# Fitting a two-helix minibinder to a Clostridium phage tail assembly protein

How do you grip a surface where oily side chains sit among charges and exposed backbone? This site on a phage tail assembly protein from Clostridium mixes all three across its helices and loops. A binder has to cover the nonpolar parts without stranding polar groups away from water.

Target sequence: MENNIEIIGTGTLKLKRPISIDGKETNEIKYDFDKLTGMDIEEVFKEATRSGYMISASYELDPIIGGRMFAKASDLDFSDVNRLKLKDYTEAANIARAFFIQDSDGNQEESN

Starting binder, 68 residues: SEFEKAIKRLFMFFVKDILNLIEVYYNLKEKESEEKAEKYFIKYLRIILRRYRDLLEEIIEKNERENQ

Backbone model:
């Protein structure tokens, strides 16, 4: 019996504008957000801070943080995700942001 | 003043978080449903307001200590 689990943390982003990653033309990117842990968020914060990016209080809504988390979910460097053409980048960030806000349904992470 | 600078910076980040929430709302509305988009918009609007209220109080308390 399923408890209305409608959140899908895995999938494939099909690129509207393929790019080259590690010398290979890439037209789709597979991602898996279900494998990520708090260590991945910590690393994203460290990487963003070292790049000079100032992280706001609601980082889970930030498209730059979203793109960095999408890179983690895809086993890519952010430098590769950051080279996606704008519409593809926006879709990647949207996938990540939608996952993070929906994954928190019903749990007490923000009870304070 | 340092207090004035802190308030301006806080407001800038608050507006940024609100604008990002609006973007997420429209994406959910397009990709999933208006009902779900409204649910998460209201949830995260409340979260943003709480976080920025707490940050504002920290700034006010620091300013009061420094001006005693």
């Amino acid at each position: 019996m399923e408890n209305n689990i409608e959140i899908i943390g895995t999938g494939t982003l099909k690129l509207k504008r393929p790019i080259s990653i590690d010398g290979k033309e890439t037209n789709e990117i597979k991602y898996d957000f279900d494998k990520l842990t708090g260590m991945d968020i910590e690393e994203v914060f460290k990487e963003a801070t070292r790049s000079g990016y100032m992280i706001s209080a609601s980082y889970e809504l930030d498209p730059i943080i979203g793109g960095r988390m999408f890179a983690k979910a895809s086993d890519l460097d952010f430098s590769d995700v950051n080279r996606l053409k704008l519409k593809d980048y926006t879709e990647a960030a949207n996938i990540a942001r939608a996952f993070f806000i929906q994954d928190s349904d019903g749990n007490q992470e923000e009870s304070n | 003043s340092e207090f004035e600078k802190a308030i301006k910076r806080l407001f800038m980040f608050f507006v940024k978080d609100i604008l990002n929430l609006i973007e997420v709302y429209y994406n959910l509305k397009e990709k999933e449903s208006e009902e779900k988009a409204e649910k998460y918009f209201i949830k995260y609007l409340r979260i943003i307001l709480r976080r920025y209220r707490d940050l504002l109080e920290e700034i006010i308390e620091k300013n009061e200590r420094e001006n005693q």

Structures and outcomes alike are computed, with binding effects predicted from modelled interfaces and never measured. Each variant is built on the incumbent, the best design so far, and compared with it.

## K16Y + N20W + K36T

What happens when helix 1 takes two aromatics and helix 2 a threonine?

Prediction: The variant ranks far lower. In the starting design, the binder's Lys16 hydrogen-bonds to target Tyr53 and forms a salt bridge with Asp62, while its Asn20 rests against target Leu61. Lost charge and added bulk could both matter, but the variant cannot be placed reliably, so its contacts are unknown.

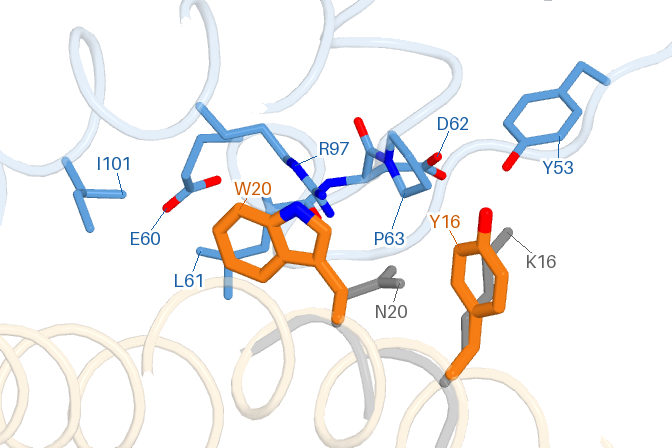
N20W and K16Y laid onto the earlier pose near target Tyr53, Leu61 and Asp62, with old side chains gray, new ones orange and target residues blue. Only one of the repeated predictions is pictured each time, with dashes for its possible hydrogen bonds; the text counts only contacts that most of the models share.

## L21F + K31N + Y52F

How do two phenylalanines and an asparagine fare?

Prediction: They are predicted to destabilize the complex greatly. The incumbent's Leu21 touches target Leu61, its Lys31 pairs with target Glu91, and its Tyr52 lies against target Ala57. Asparagine cannot keep that ion pair, though without a dependable pose the cause stays open.

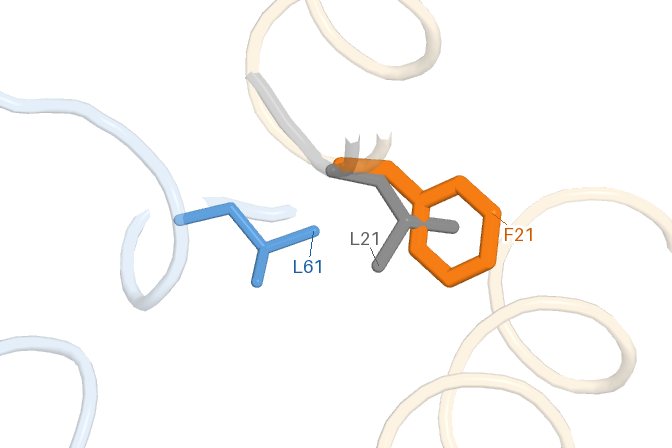
L21F laid onto the earlier pose beside target Leu61.

## F13L + N27Y + Y44W

What if one ring goes, another arrives and a third grows?

Prediction: This variant ranks higher and becomes the incumbent. Leu13 keeps the phenylalanine's contacts with target Met54 and Ser56. Tyr27 gives up the asparagine's hydrogen bond to target Asn94, but bonds to Glu91 and lies along Glu91, Asn94 and Ala98. Trp44 still covers target Glu60, Leu61 and Ile101, exchanging a hydrogen bond to Ser104 for one to the Ile101 backbone.

The binder's Tyr52 also gains a bond to the target's Ala57 backbone. Both new rings combine a broad face with a polar group, which plausibly suits this mixed surface, though no replacement is tested alone.

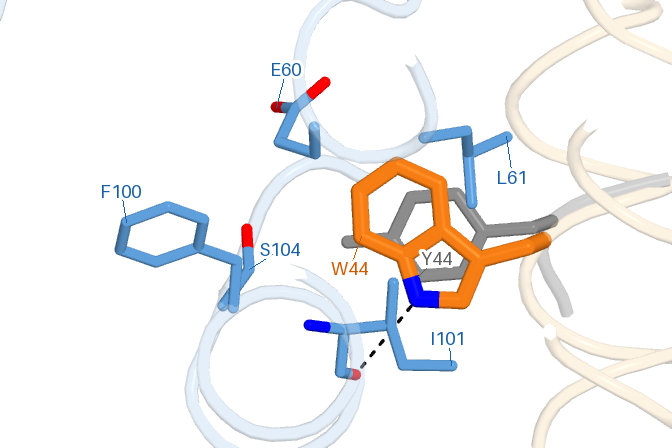
Y44W among target Glu60, Leu61, Ile101 and Ser104.

## K43S + W44I + Y52W

Where does this reshaping of helix 2 lead?

Prediction: Binding is predicted to be much weaker. Ile44 still reaches target Leu61 and Ile101, but loses Glu60 and has no side-chain donor for the backbone bond. Trp52 leaves target Ala57, and Ser43 loses the lysine's faint contacts. The two lost backbone bonds are likely contributors.

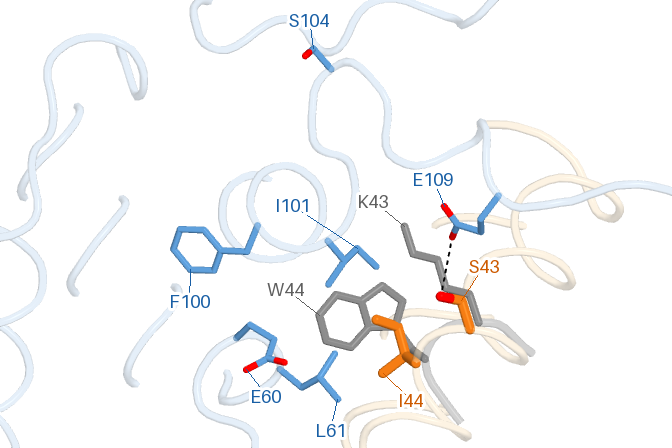
W44I and K43S near target Glu60, Leu61, Ile101 and Ser104.

## L21F + K43S + R51M

What follows when a larger ring-bearing residue on helix 1 joins two neutral replacements on helix 2?

Prediction: The variant ranks far lower. The incumbent's Arg51 hydrogen-bonds to target Ser58 and the Ala57 backbone, and forms salt bridges with Glu60 and Glu109. Methionine cannot reproduce that network. The variant's placement is too uncertain to confirm this explanation.

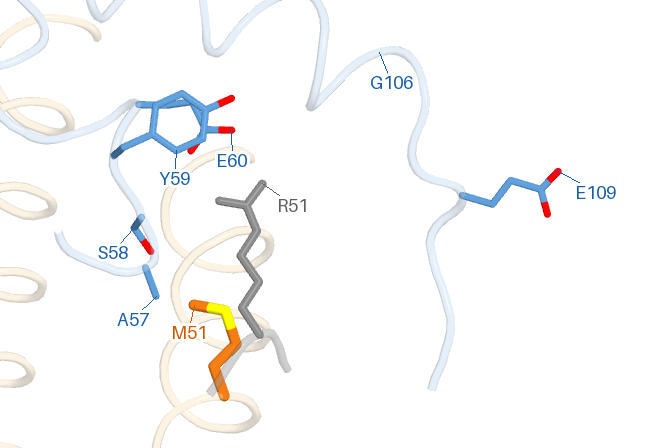
R51M near target Ala57, Ser58, Glu60 and Glu109.

## R9F + N20R + I47M

What is the effect of moving an arginine along helix 1 and adding two nonpolar residues?

Prediction: The variant is expected to bind more weakly. Phe9 touches target Met54 as arginine did, and Met47 makes no lasting contact. Arg20 adds hydrogen bonds to target Tyr53 and Ser56 and a salt bridge to Asp62. However, the binder's Lys16 loses its bond to Tyr53, and its Leu13 comes away from Met54 and Ser56. The arginine may simply displace its neighbours.

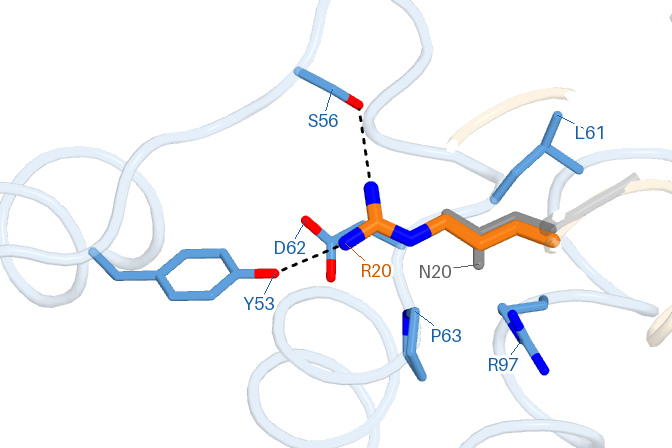
N20R among target Tyr53, Ser56, Leu61 and Asp62.

## V24R + K43R + L55E

How does the complex respond to two arginines and a glutamate?

Prediction: It is predicted to be strongly destabilized. The binder's Val24 sits against target Arg97 and Ile101. Arg24 hydrogen-bonds to target Asn94 but brings positive charge close to Arg97, and the pose shifts, loosening the binder's Tyr27 and Leu28. With Arg43 and Glu55 hardly engaged, repulsion is the likeliest explanation.

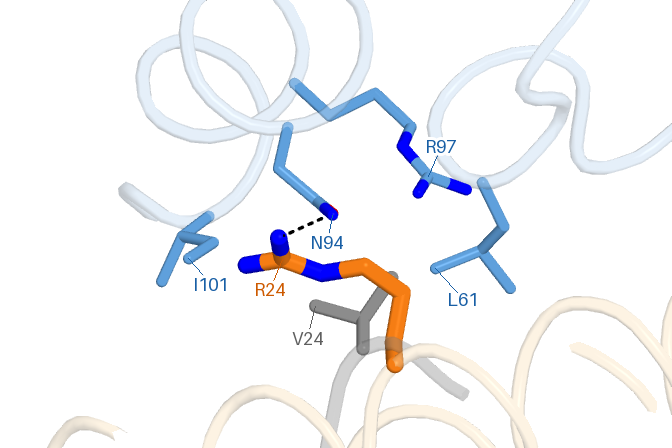
V24R near target Asn94, Arg97 and Ile101.

## K16F + Y27S + W44Y

What about phenylalanine and serine on helix 1, with tyrosine restored on helix 2?

Prediction: This combination ranks lower. Phe16 touches target Asp62 but forfeits the salt bridge and the bond to Tyr53. Ser27 only grazes target Asn94, leaving Glu91. Tyr44 covers the same patch as tryptophan without bonding to the target's Ile101 backbone. Each replacement removes a polar link, so the cost may be shared.

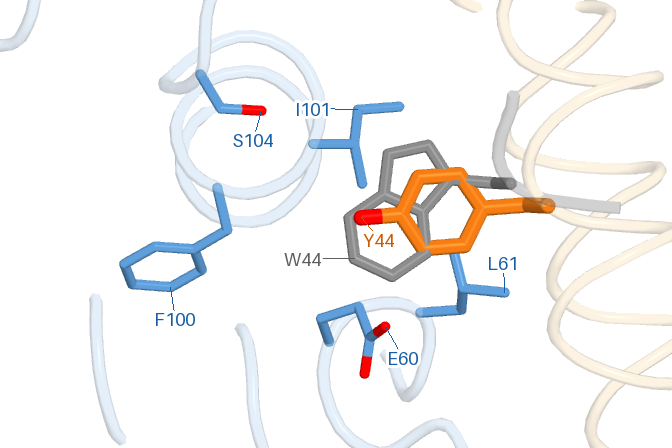
W44Y beside target Glu60, Leu61 and Ile101.

## K43F + R51N + L55W

What do two aromatics and an amide do on helix 2?

Prediction: Much weaker binding is expected. Asn51 merely brushes target Ala57, abandoning the arginine's hydrogen bonds and salt bridges, and the binder's Tyr52 loses its backbone bond there too. Neither new ring finds a substantial contact. Being polar is apparently not enough at position 51.

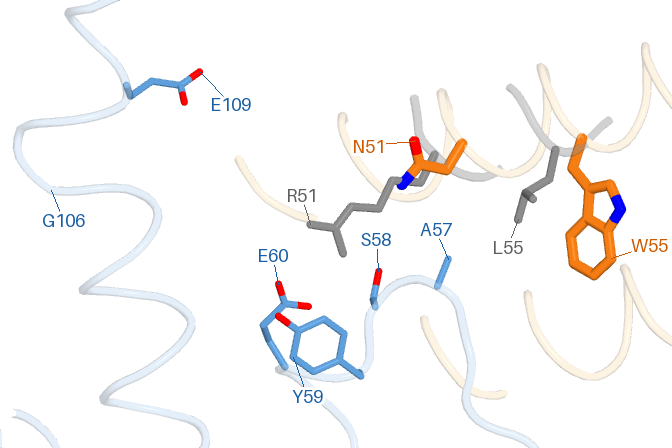
R51N and L55W near target Ala57, Ser58, Glu60 and Glu109.

## L13Y + E23I + K43E

How does it go when an acid leaves helix 1, another joins helix 2, and a tyrosine is added?

Prediction: The variant ranks far lower. Tyr13 keeps leucine's partners, target Met54 and Ser56, but Ile23 loses the salt bridge to target Arg97 and Glu43 finds no partner. The binder's Arg51 and Tyr52 also lose hydrogen bonds to target Ser58 and Ala57, respectively, so the damage seems to spread beyond the replaced positions.

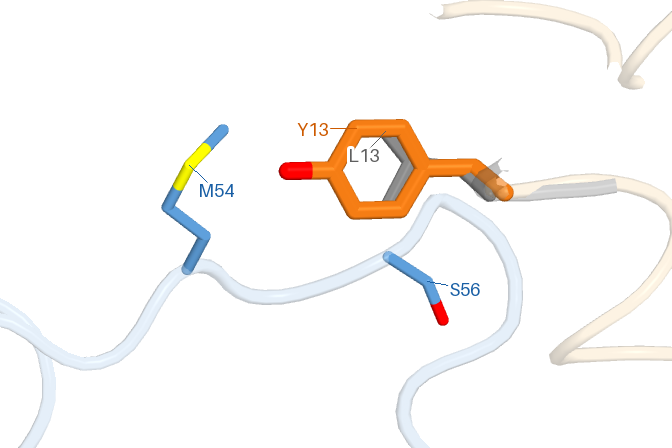
L13Y beside target Met54 and Ser56.

## L21F + K43R + I47M

What comes of three replacements that each keep their nonpolar or basic character?

Prediction: The complex is predicted to be destabilized. Phe21 adds target Ile101 to its Leu61 contact, Arg43 gains bonds to target Ser104 and a salt bridge to Asp105, and Met47 stays marginal. The binder's Arg51 loses its bond to target Ser58, but otherwise the contacts do not explain the decline.

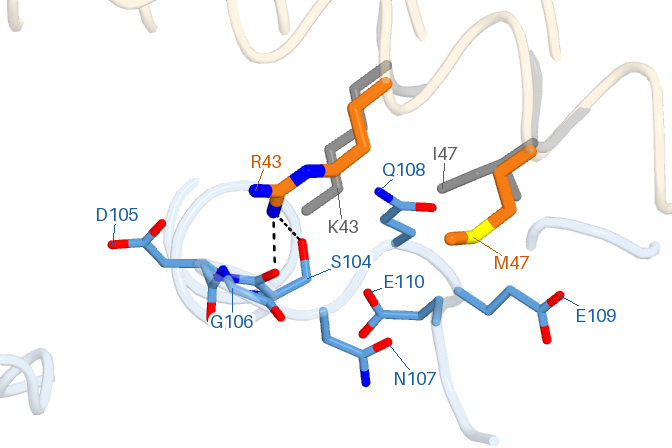
K43R and I47M near target Ser104, Asp105, Asn107 and Gln108.

## L13Q + E23Q + R51D

What is the result of two glutamines and a charge reversal?

Prediction: The variant ranks lower. Gln13 scarcely reaches target Met54, and Gln23 keeps a hydrogen bond to target Arg97 in place of the salt bridge. Asp51 loses all the arginine's contacts, as might be expected of a short acid facing target Glu60 and Glu109.

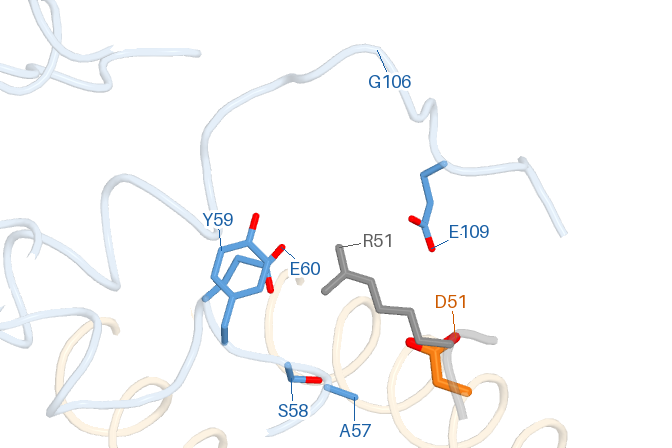
R51D near target Ala57, Ser58, Glu60 and Glu109.

## K36F + Y40I + I48T

How does helix 2 fare with a relocated ring and a new threonine?

Prediction: Tighter binding is predicted, making this the new incumbent. Lys36 only skimmed target Gln102, whereas Phe36 meets Ile5 near the target's N-terminus. The binder's Glu32 now touches target Ile5 and Ile7 as well. Ile40 keeps target Ile101 but releases Gln102, and Thr48 trades contact with target Leu61 for a hydrogen bond to Ser58. The new nonpolar patch and that bond may outweigh the packing lost by the binder's Tyr27 and Leu28.

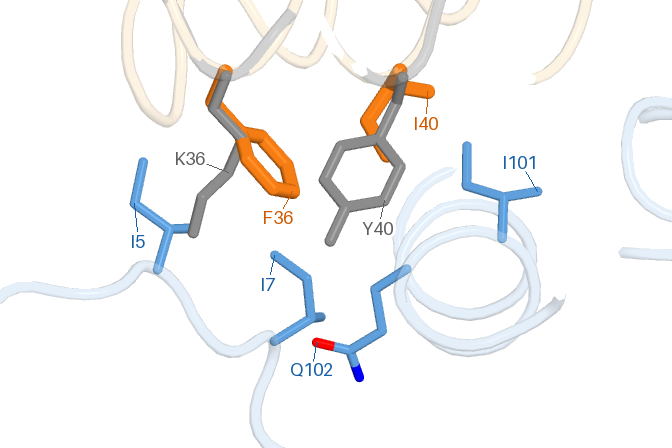
Y40I and K36F beside target Ile5, Ile7, Ile101 and Gln102.

## E35K + A37G + R46K

What do two lysines and a glycine on helix 2 change?

Prediction: The ranking is essentially unchanged, and the incumbent stays. None of the original residues holds the target steadily. Lys35 now touches target Glu2 and the binder's Lys43 pairs with target Asp103, but these peripheral contacts bring no evident net gain.

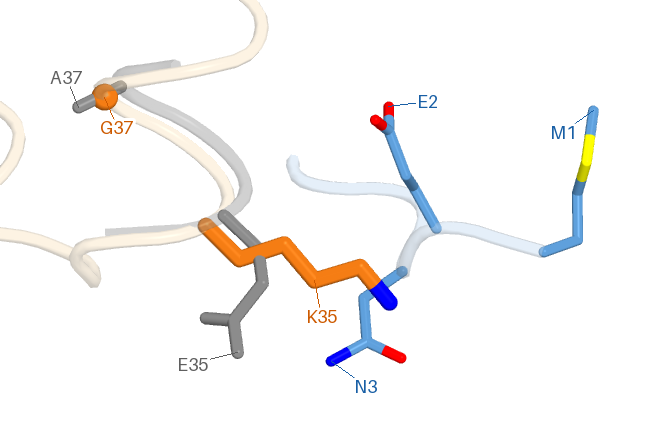
E35K and A37G near target Met1, Glu2 and Asn3.

## Y27L + K31H + K43R

What happens with leucine and histidine on helix 1 and arginine on helix 2?

Prediction: The variant is predicted to bind more weakly. Leu27 keeps target Asn94, but both it and His31 let go of Glu91, removing a hydrogen bond and a salt bridge. Arg43 loses the lysine's bond to the target's Ser104 backbone, and the binder's Val24, Glu32 and Ile40 shed contacts. Releasing Glu91 is a plausible part of the cost.

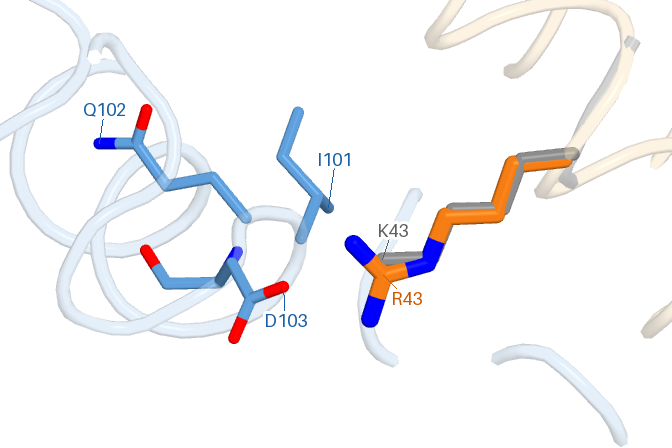
K43R near target Ile101, Gln102 and Asp103, with the old binder laid onto the new pose.

## E32Y + E35K + I42E

Where does redistributing charge and adding a tyrosine leave the design?

Prediction: It ranks higher, and all three replacements carry forward. Tyr32 lies against target Ile5 and Ile7 as glutamate did, but a ring should suit those isoleucines better than a carboxylate. Lys35 only brushes target Asn3, and position 42 stays out of contact. Tyr32 is the likely contributor, though it is not tested alone.

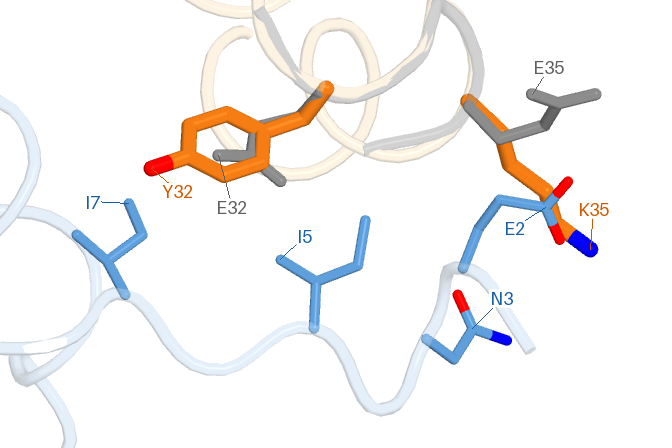
E32Y and E35K near target Glu2, Asn3, Ile5 and Ile7.

## K39R + R46G + L55A

What if one helix 2 side chain grows and two shrink?

Prediction: Predicted binding is about the same, so the incumbent remains. Arg39 exchanges a faint contact with target Asn3 for a salt bridge to Asp103. Gly46 and Ala55 give up glancing contacts with target Glu110 and Ala57. These changes may be minor or may cancel.

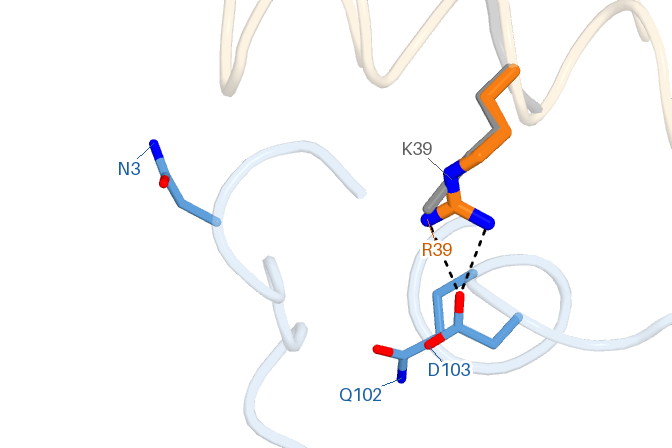
K39R near target Asn3, Gln102 and Asp103.

## D17E + F36A + R46A

How do a longer acid and two alanines compare?

Prediction: They rank far lower. Glu17 keeps the aspartate's bonds to target Ser56 and the Ser58 backbone and adds one to the Ser58 side chain, but the binder's Leu13 slips off Ser56. Ala36 retains target Ile5 and loses Ile7, while Ala46 gives up very little. Reduced nonpolar cover and a strained fit at position 17 are both possible causes.

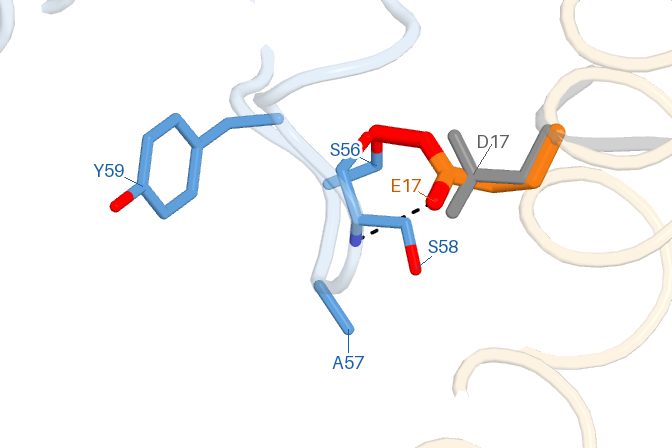
D17E beside target Ser56, Ala57 and Ser58.

## The best design

The last incumbent ranks far higher than the start, and its interface is modelled with confidence. It carries F13L + N27Y + E32Y + E35K + K36F + Y40I + I42E + Y44W + I48T.

Final sequence: SEFEKAIKRLFMLFVKDILNLIEVYYYLKEKYSEKFAEKIFEKWLRITLRRYRDLLEEIIEKNERENQ

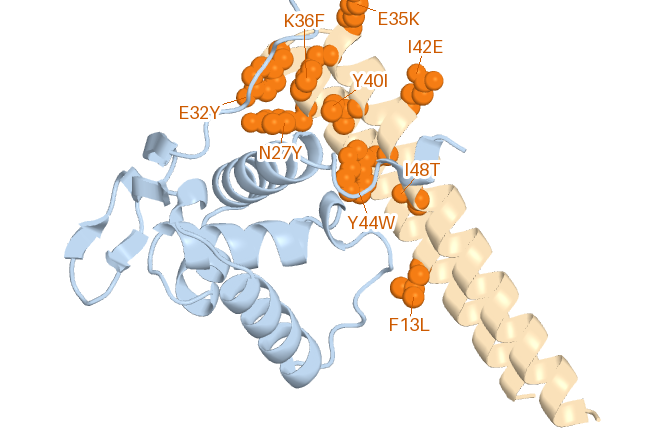
The final complex, with the target pale blue, the binder pale orange and side chains that differ from the start as orange spheres.

## What this target wants

Because replacements came in groups, these preferences are inferences. The predictions favor nonpolar cover in two places: binder Leu21, Val24, Ile40 and Trp44 over target Leu61 and Ile101, and binder Tyr32 and Phe36 over target Ile5 and Ile7. Tryptophan at 44 also offers a donor to the target backbone.

Around that cover, they favor matched polar partners. The binder's Lys16 meets target Tyr53 and Asp62, its Glu23 meets Arg97, and its Tyr27 and Lys31 meet Glu91. The target's loop from Met54 to Ser58 takes leucine at binder position 13 and hydrogen bonds from binder Asp17, Thr48, Arg51 and Tyr52, with Arg51 also pairing with target Glu60.

The predictions disfavor replacing Arg51, placing positive charge at 24, and enlarging positions 20 or 21. Extra salt bridges at the rim bring no clear predicted benefit, and new contacts appear to be a poor trade when they dislodge existing ones.